Designing a small binder for a cyclophilin-like domain

How does a small protein grip a surface made of strands, helices and loops? Backbone groups need hydrogen-bond partners, greasy side chains need shelter from water, and charges need water or an opposite charge. Our target is a cyclophilin-like domain-containing protein from the Terrabacteria group.

Its sequence is: MKANGVSLQMTLADTEAALALAELLGNGPISVSLRPYGGFEKVGSLPQALPTSDRQVATAPGDVMLYQGNQISIFYDTNTWEYTPLGHIEGATAQSLLDALGEGDVAMELSL

The 68-residue starting binder is: PPPPPARDEDREAENAAQAERYRRMSDAERAELFRRLRERVERLFGGSGTFSLNIRLADDFEALRASQ

Modelled complex:
């Protein structure tokens, strides 16, 4: 699947940031280059900052978070830090995400 | 656990300015922004139902485009 792309669905969190992300996607898909960080996430920059409502969160596999308004992360393990939730990937497990994300950098496209 | 990495420098000036504007908003301004935003997003999703996004992943952007 990795060479042919992987398709996932993310349910939006109940945050201003998640709604702002959806509104941006109303103008077309957004591409983000994600890189590994800390052994628990893949992180990349959004083209535009989103409103934050940061709170302390212990992440789980499938959580998608906004960091400091301008970075988006997909989590495949636990990190406890201040994030603004963006959503959660449906049906995700740690193993399924590791398989989908791979070991290194990964290209991501977000769309409605 | 270590904090997440610093912001992406390719967009740092514009992103920093926008993030600062959000942090400076009054409660009333944020509530109005959120209300208008919810209305627009509801229209994008047909006025009701679950709000979800599609995510596609591949090794790089060339592979991503080829996967369509």
């Amino acid at each position: 699947m990795k060479a042919n792309g992987v398709s996932l669905q993310m349910t939006l969190a109940d945050t201003e940031a998640a709604l702002a992300l959806a509104e941006l996607l109303g103008n077309g898909p957004i591409s983000v280059s994600l890189r590994p960080y800390g052994g628990f996430e893949k992180v990349g920059s959004l083209p535009q900052a989103l409103p934050t409502s940061d709170r302390q969160v212990a992440t789980a596999p499938g959580d998608v978070m906004l960091y400091q308004g301008n970075q988006i992360s997909i989590f495949y393990d636990t990190n406890t830090w201040e994030y603004t939730p963006l959503g959660h990937i449906e049906g995700a497990t740690a193993q399924s995400l590791l398989d989908a994300l791979g070991e290194g950098d990964v290209a991501m496209e977000l769309s409605l | 656990p270590p904090p997440p990495p610093a912001r992406d420098e390719d967009r740092e000036a514009e992103n920093a300015a926008q993030a600062e504007r959000y942090r400076r908003m009054s409660d009333a301004e944020r509530a109005e922004l959120f209300r208008r935003l919810r209305e627009r997003v509801e229209r994008l999703f047909g006025g009701s139902g679950t709000f979800s996004l599609n995510i596609r992943l591949a090794d790089d952007f060339e592979a991503l485009r080829a996967s369509q």

Every structure and binding effect here comes from computed models of the complex, with nothing measured. Each variant is built on the best design so far, the incumbent, and compared with it. Mutated residues are always the binder's, and the residues they touch are the target's.

Take leucine in place of Pro4, which rests on target Tyr67 and Tyr83; isoleucine in place of Asn15, against Asn70; and arginine in place of Asn54, a strand residue hydrogen-bonded to Ser111 and Leu112. Do these make a better predicted binder? Yes, and this variant becomes the incumbent. Leu4 has no steady partner, but Ile15 spreads onto Pro47, Gln48 and Ala49, and Arg54 hydrogen-bonds to Ser7 while still pairing with Ser111. Either gain may contribute.

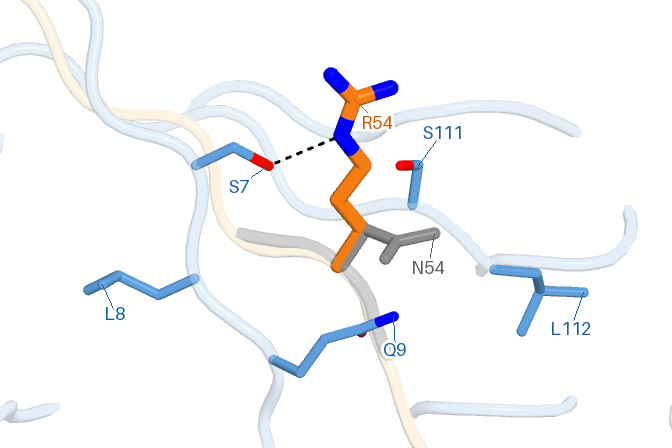
Arginine in place of Asn54 near target Ser7 and Ser111, with the old side chain gray, the new one orange and the target's residues blue. Here and below, any dashes link polar atoms that lie close in one sampled model; the description keeps to bonds found in a majority of the models.

Now put lysine in place of Leu53, leucine in place of Ile55 and alanine in place of Leu57. These strand residues pack on target groups including Met10, Leu8 and Leu101, respectively. Is predicted binding less or more avid? Far less avid, with no reliable placement of the binder. Charging, reshaping and shrinking a greasy row all at once probably spoils its fit.

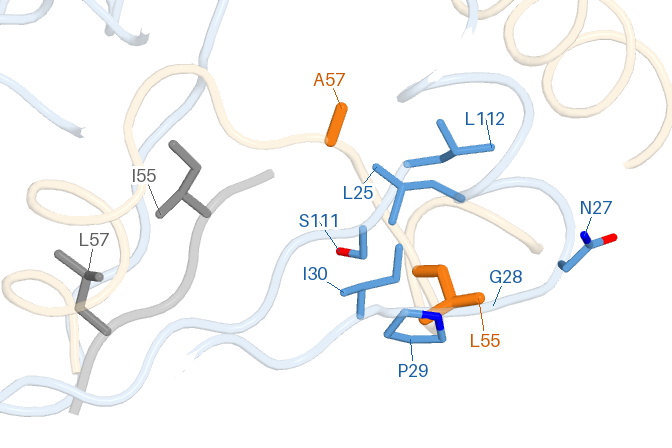
Leucine in place of Ile55 and alanine in place of Leu57, overlaid on the earlier pose, with target Leu25, Ile30 and Leu112.

Consider tyrosine in place of Arg11, which grazes target Pro47; tryptophan in place of Ile15, on Pro47 to Ala49 and Asn70; and leucine in place of Arg56, salt-bridged to Glu109. Is predicted binding diminished? Yes, greatly. Tyr11 hydrogen-bonds to the Leu46 backbone and Trp15 shifts toward Gln68 and Gly69, while Leu56 meets Ser7 but cannot form the salt bridge. That loss may outweigh the new contacts.

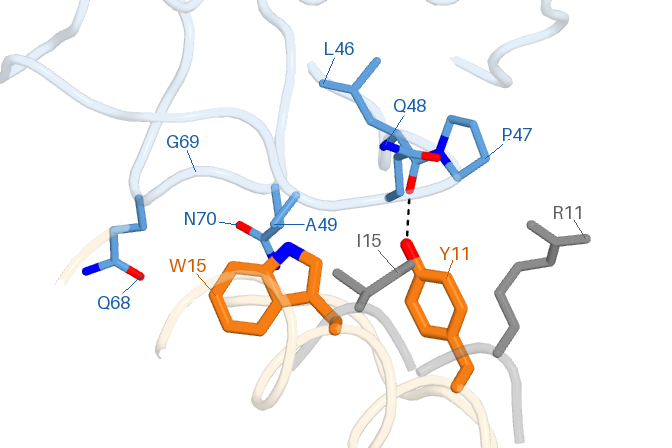
Tryptophan in place of Ile15 and tyrosine in place of Arg11, beside target Leu46 to Ala49 and Gln68 to Asn70.

Is the interaction likely to be reinforced by glutamate in place of Arg11, at the fringe near target Pro47, and asparagine in place of Phe34, on Glu16 and Leu19? No, it is likely left as is. Glu11 has no steady contact, and Asn34 keeps only Glu16. Binder Arg38 moves onto Leu19, perhaps covering for the missing ring.

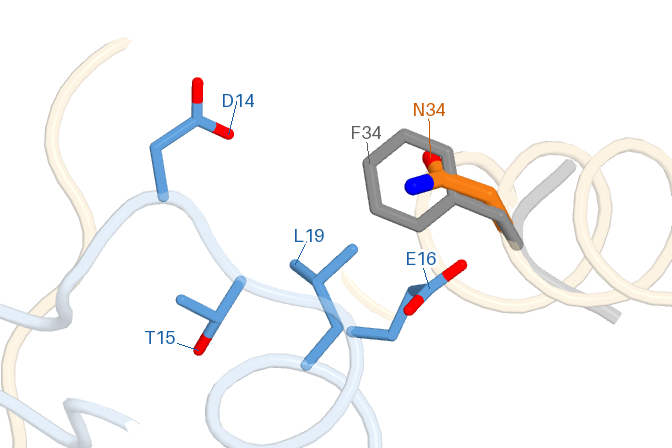
Asparagine in place of Phe34, near target Glu16 and Leu19.

Suppose we put aspartate in place of Arg11, again by target Pro47; alanine in place of Arg40, salt-bridged to Glu23; and alanine in place of Leu57, nestled among Ala100, Leu101, Val106 and Met108. Is this variant predicted to bind more strongly? No, much more weakly. Asp11 finds no partner, Ala40 touches Glu23 without the bridge, and Ala57 keeps only backbone bonds. The emptied pocket and lost charge pair are both plausible causes.

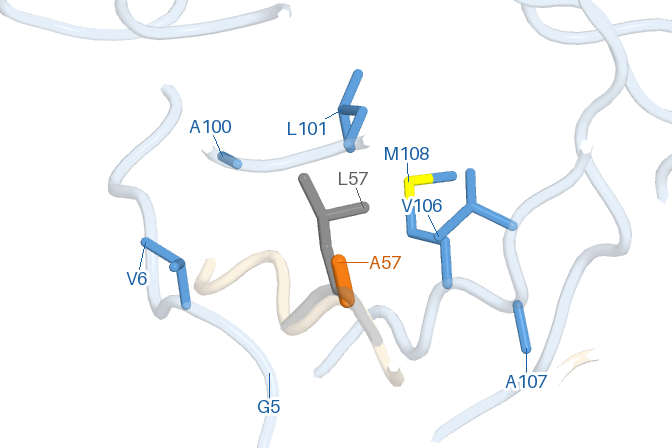
Alanine in place of Leu57, with target Ala100, Leu101, Val106 and Met108.

Try phenylalanine in place of Arg30, which bonds to target Glu16 and Thr52; phenylalanine in place of Leu44, on Gly26 and Leu112; and tyrosine in place of Phe61, on Ser31 to Ser33 and Ala107. The predicted verdict? Detrimental. Phe44 keeps the same neighbours, and Tyr61 trades some packing for a hydrogen bond to Ser33. Phe30 lies on Glu16 and Pro51 without arginine's polar bonds, which may be the cost.

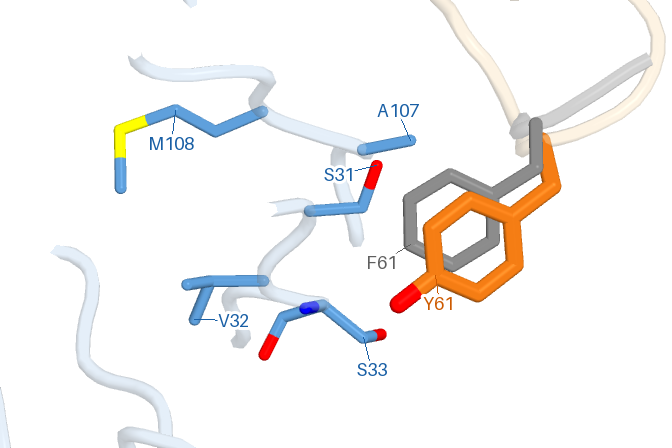
Tyrosine in place of Phe61, beside target Ser31, Ser33 and Ala107.

Binder Leu37 covers target Leu19, Ala20 and Glu23; Arg54 bonds to Ser7 and Ser111; Ile55 sits among Leu8, Met10, Ile89, Met108 and Leu110. Do alanine in place of Leu37, serine in place of Arg54 and tryptophan in place of Ile55 improve the predicted binder? No, it is far worse, and its position becomes uncertain. Tryptophan may overfill the pocket, while the smaller residues offer less to grip with.

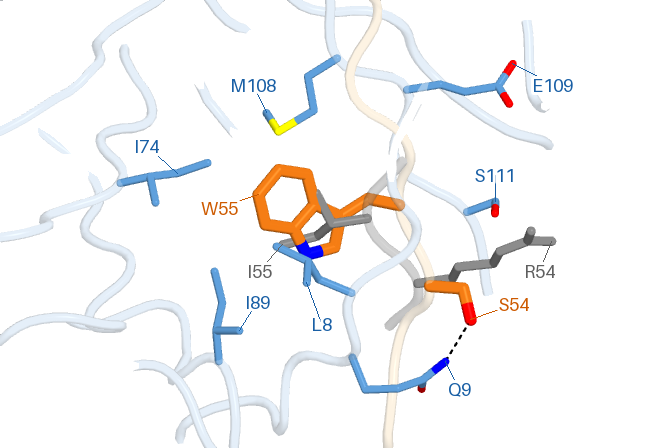
Tryptophan in place of Ile55 and serine in place of Arg54, near target Leu8, Ile89, Met108 and Ser111.

Binder Arg36 forms a salt bridge with target Glu23, beside the patch under Leu37. With asparagine in place of each of these binder residues, is predicted binding less or more avid? Less avid. Asn36 loses steady contact and Asn37 reaches only Leu19. Short polar groups seem poor substitutes on this greasy, acid-edged helix.

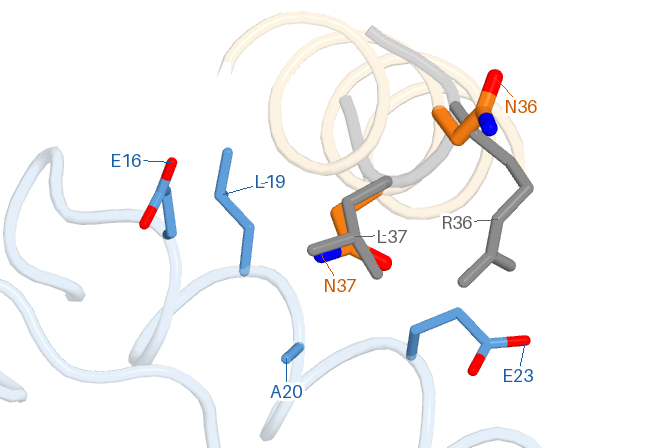
Asparagine in place of Leu37 and Arg36, facing target Leu19, Ala20 and Glu23.

Next comes glutamine in place of Arg38, paired with target Asp14; lysine in place of Arg40, paired with Glu23; and isoleucine in place of Leu64, on Ala107 to Glu109. Is predicted binding diminished? No, it is about the same. Lys40 and Ile64 preserve both chemistry and contacts. Gln38 merely brushes Leu19, suggesting that the Asp14 bridge is dispensable.

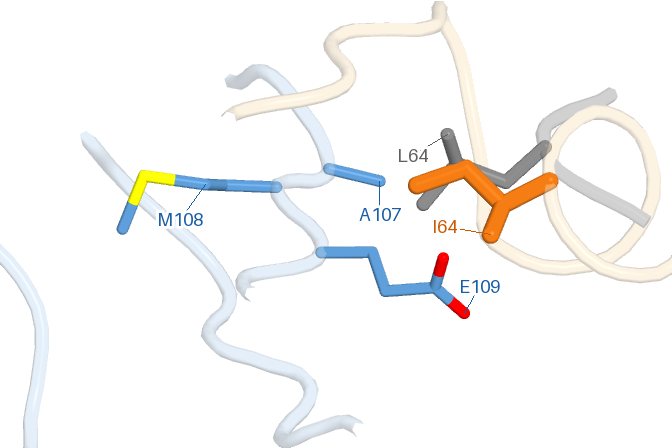
Isoleucine in place of Leu64, against target Ala107, Met108 and Glu109.

What of isoleucine in place of Leu33, on target Pro51; tyrosine in place of Arg38, bridged to Asp14; and histidine in place of Gln68, which has no steady partner? Is the interaction likely to be reinforced? No, likely undermined. Ile33 leaves Pro51, Tyr38 settles on Leu19 and His68 stays free. Since glutamine gave up the same bridge harmlessly, the contacts offer no clear explanation.

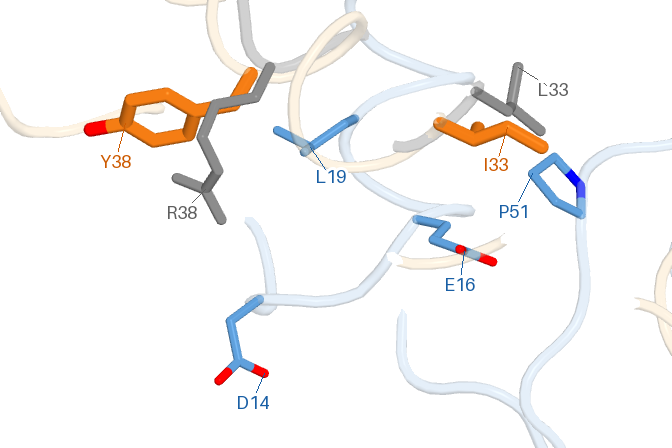
Tyrosine in place of Arg38 and isoleucine in place of Leu33, with target Asp14, Leu19 and Pro51.

On the strand, take glutamate in place of Arg54, by target Ser7; valine in place of Arg56, paired with Glu109; and lysine in place of Leu57, in the Leu101 pocket. Is stronger binding predicted? No, far weaker, and no dependable arrangement emerges. Burying lysine would probably be costly, and valine cannot balance Glu109's charge.

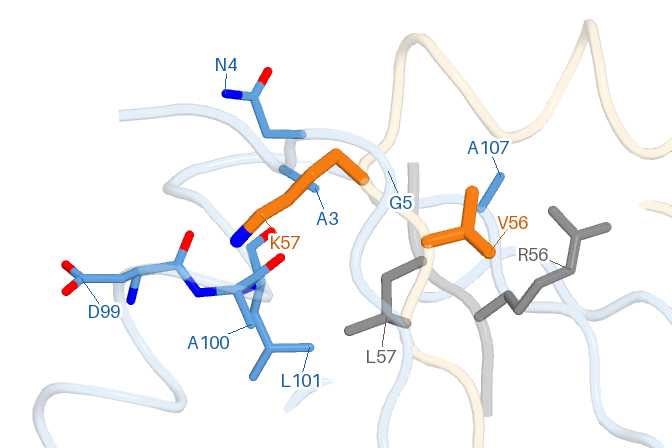
Lysine in place of Leu57 and valine in place of Arg56, overlaid on the earlier pose near target Ala100, Leu101 and Ala107.

Now consider asparagine in place of Tyr22, on target Ala49 to Pro51, with proline in place of both Leu44, on Gly26 and Leu112, and Leu64, on Ala107 to Glu109. The predicted verdict? Severely detrimental, leaving the docking in doubt. Proline lacks the backbone hydrogen that helices need, so two binder helices may be disrupted, quite apart from the lost ring.

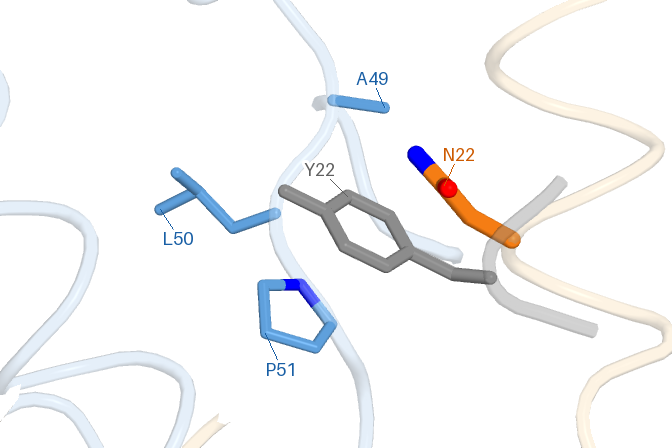
Asparagine in place of Tyr22, overlaid on the earlier pose beside target Ala49, Leu50 and Pro51.

Take tyrosine in place of Phe34, on target Glu16 and Leu19; phenylalanine in place of Leu37, on Leu19, Ala20 and Glu23; and glutamate in place of Asp60, which skims Ala107. Is this a better predicted binder? No, a much worse one. Tyr34 hydrogen-bonds to Asp14 and Phe37 keeps the same partners. Glu60 bonds to Ser33 but approaches Asp105, while binder Phe61 loses some packing. Repulsion between the acids may contribute.

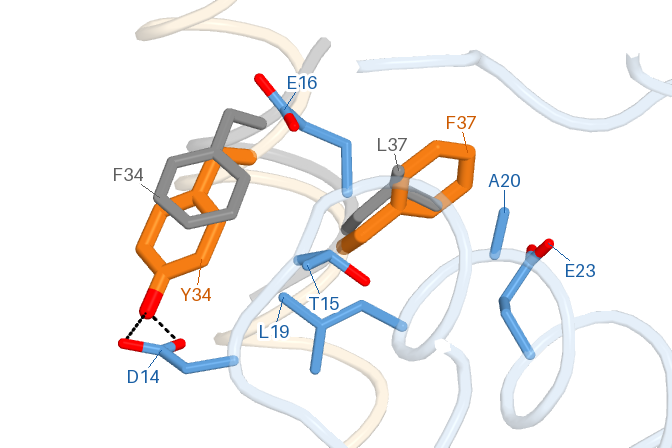
Phenylalanine in place of Leu37 and tyrosine in place of Phe34, by target Asp14, Leu19 and Glu23.

Try glutamine in place of Ile15, on target Pro47 to Ala49 and Asn70; asparagine in place of Asp59, lightly touching Lys2, Ala3 and Asp105 to Ala107; and asparagine in place of Phe61, on Ser31 to Ser33 and Ala107. Is predicted binding less or more avid? Much less avid. Asn59 gains a backbone bond to Ala100, but Gln15 keeps only Gln48 and Asn61 leaves its patch. Lost nonpolar packing is a likely reason.

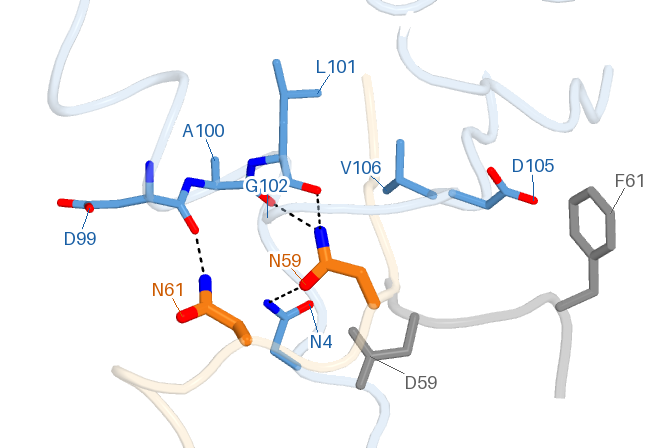
Asparagine in place of Asp59 and Phe61, near target Asn4, Ala100 and Val106.

Suppose asparagine in place of Leu37, over target Leu19, Ala20 and Glu23, comes with tyrosine in place of Asp60, at the edge of Ala107. Is predicted binding diminished? Yes, sharply, and the binder cannot be placed with confidence. Asn37 did less harm in its earlier pairing, so Tyr60 may add trouble of its own.

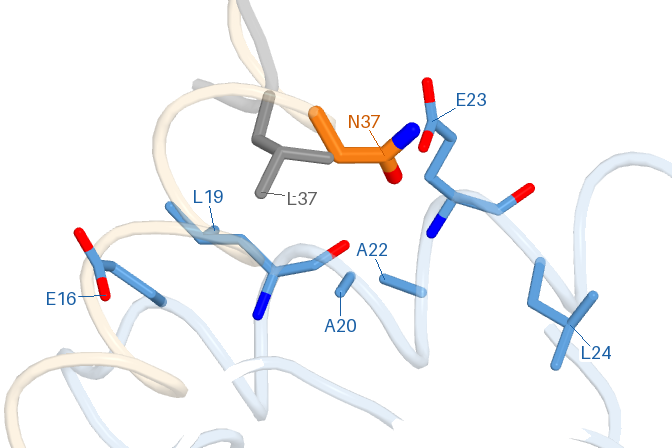
Asparagine in place of Leu37, overlaid on the earlier pose against target Leu19, Ala20 and Glu23.

Is the interaction likely to be reinforced by methionine in place of Arg11, near target Pro47; lysine in place of Arg38, bridged to Asp14; and leucine in place of Phe61, on Ser31 to Ser33 and Ala107? No, it is likely unchanged. Met11 finds Asn70, Lys38 keeps the bridge and Leu61 holds only Ala107. A smaller greasy residue may suffice there, though new packing by the binder's opening prolines could compensate.

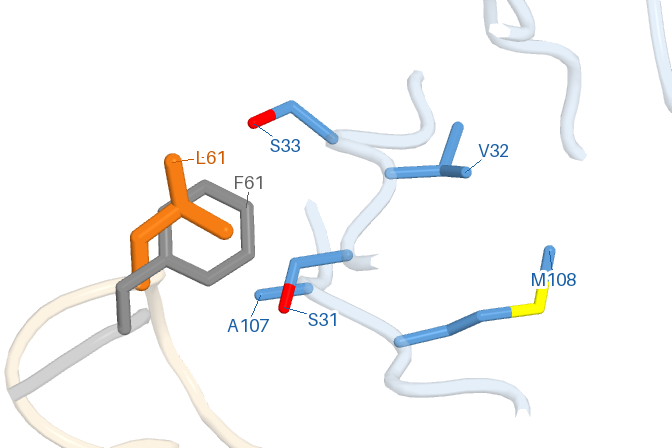
Leucine in place of Phe61, with target Ser31, Ser33 and Ala107.

Consider arginine in place of Gln18, on target Ala49, and glutamate in place of Asp59, which brushes Lys2, Ala3 and Asp105 to Ala107. Is stronger binding predicted? Yes, and both mutations pass into the new incumbent. Arg18 adds Gln48, binder Arg11 settles on Pro47, and Glu59 only grazes Asp105 to Ala107. Fuller coverage of the Pro47 loop may help, but neither mutation is tested alone.

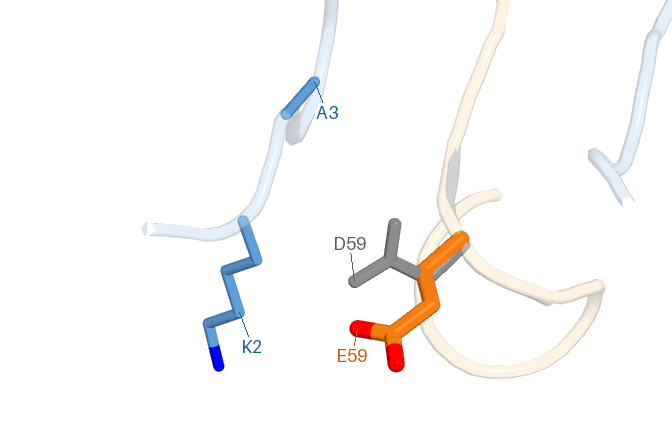
Glutamate in place of Asp59, with target Lys2 and Ala3.

Put phenylalanine in place of Leu53, among target Met10, Leu12, Leu21, Ala22, Leu25 and Leu112, and leucine in place of Arg56, paired with Glu109. The predicted verdict? Strongly detrimental. Phe53 keeps the same neighbours, while Leu56 packs on Gly5 and Ser7 and forfeits the salt bridge. Every variant lacking Arg56 fares badly, which implicates that bridge, though the ring may also crowd its pocket.

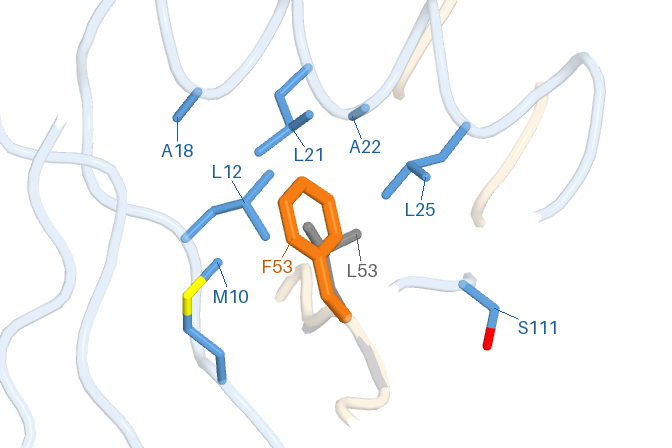
Phenylalanine in place of Leu53, among target Met10, Leu12, Leu21 and Leu25.

The best design overall carries Leu4, Ile15, Arg18, Arg54 and Glu59. Its modelled interface is confident, and it is predicted to bind far better than the start.

Its sequence is: PPPLPARDEDREAEIAARAERYRRMSDAERAELFRRLRERVERLFGGSGTFSLRIRLAEDFEALRASQ

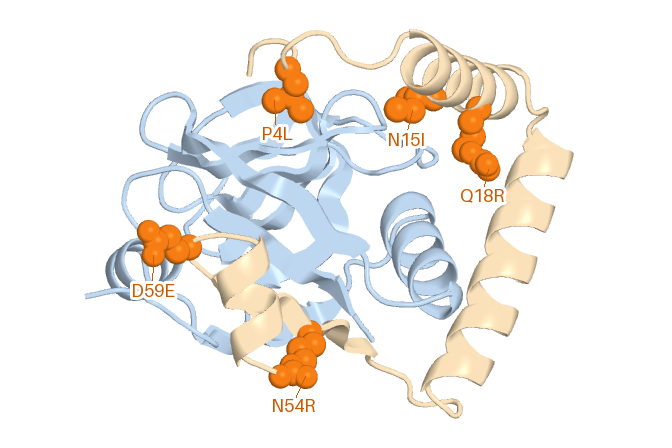
The final complex, with the target pale blue, the binder pale orange and the side chains that differ from the start as orange spheres.

So what does this target want? Mutations always came in groups, so single positions are read by inference. The predictions favor a binder strand, Phe51 to Ala58, whose backbone pairs with target strands on both sides. Its Leu53, Ile55 and Leu57 supply well-fitted aliphatic groups to the hydrophobic pockets, while Arg54 reaches target Ser7 and Arg56 balances target Glu109.

Around that strand, they favor binder Leu37 on the Leu19 helix, positive charges at binder positions 30 and 40 facing target Glu16 and Glu23, a nonpolar residue at 61, and Arg18 and Tyr22 over the target's Gln48 to Pro51 loop. Binder positions 11, 34 and 38 accept some variation. They disfavor charged, undersized or bulky residues in the strand's pockets, polar replacements for the greasy residues at 37 and 61, prolines within helices, and a longer acid at 60 crowding target Asp105.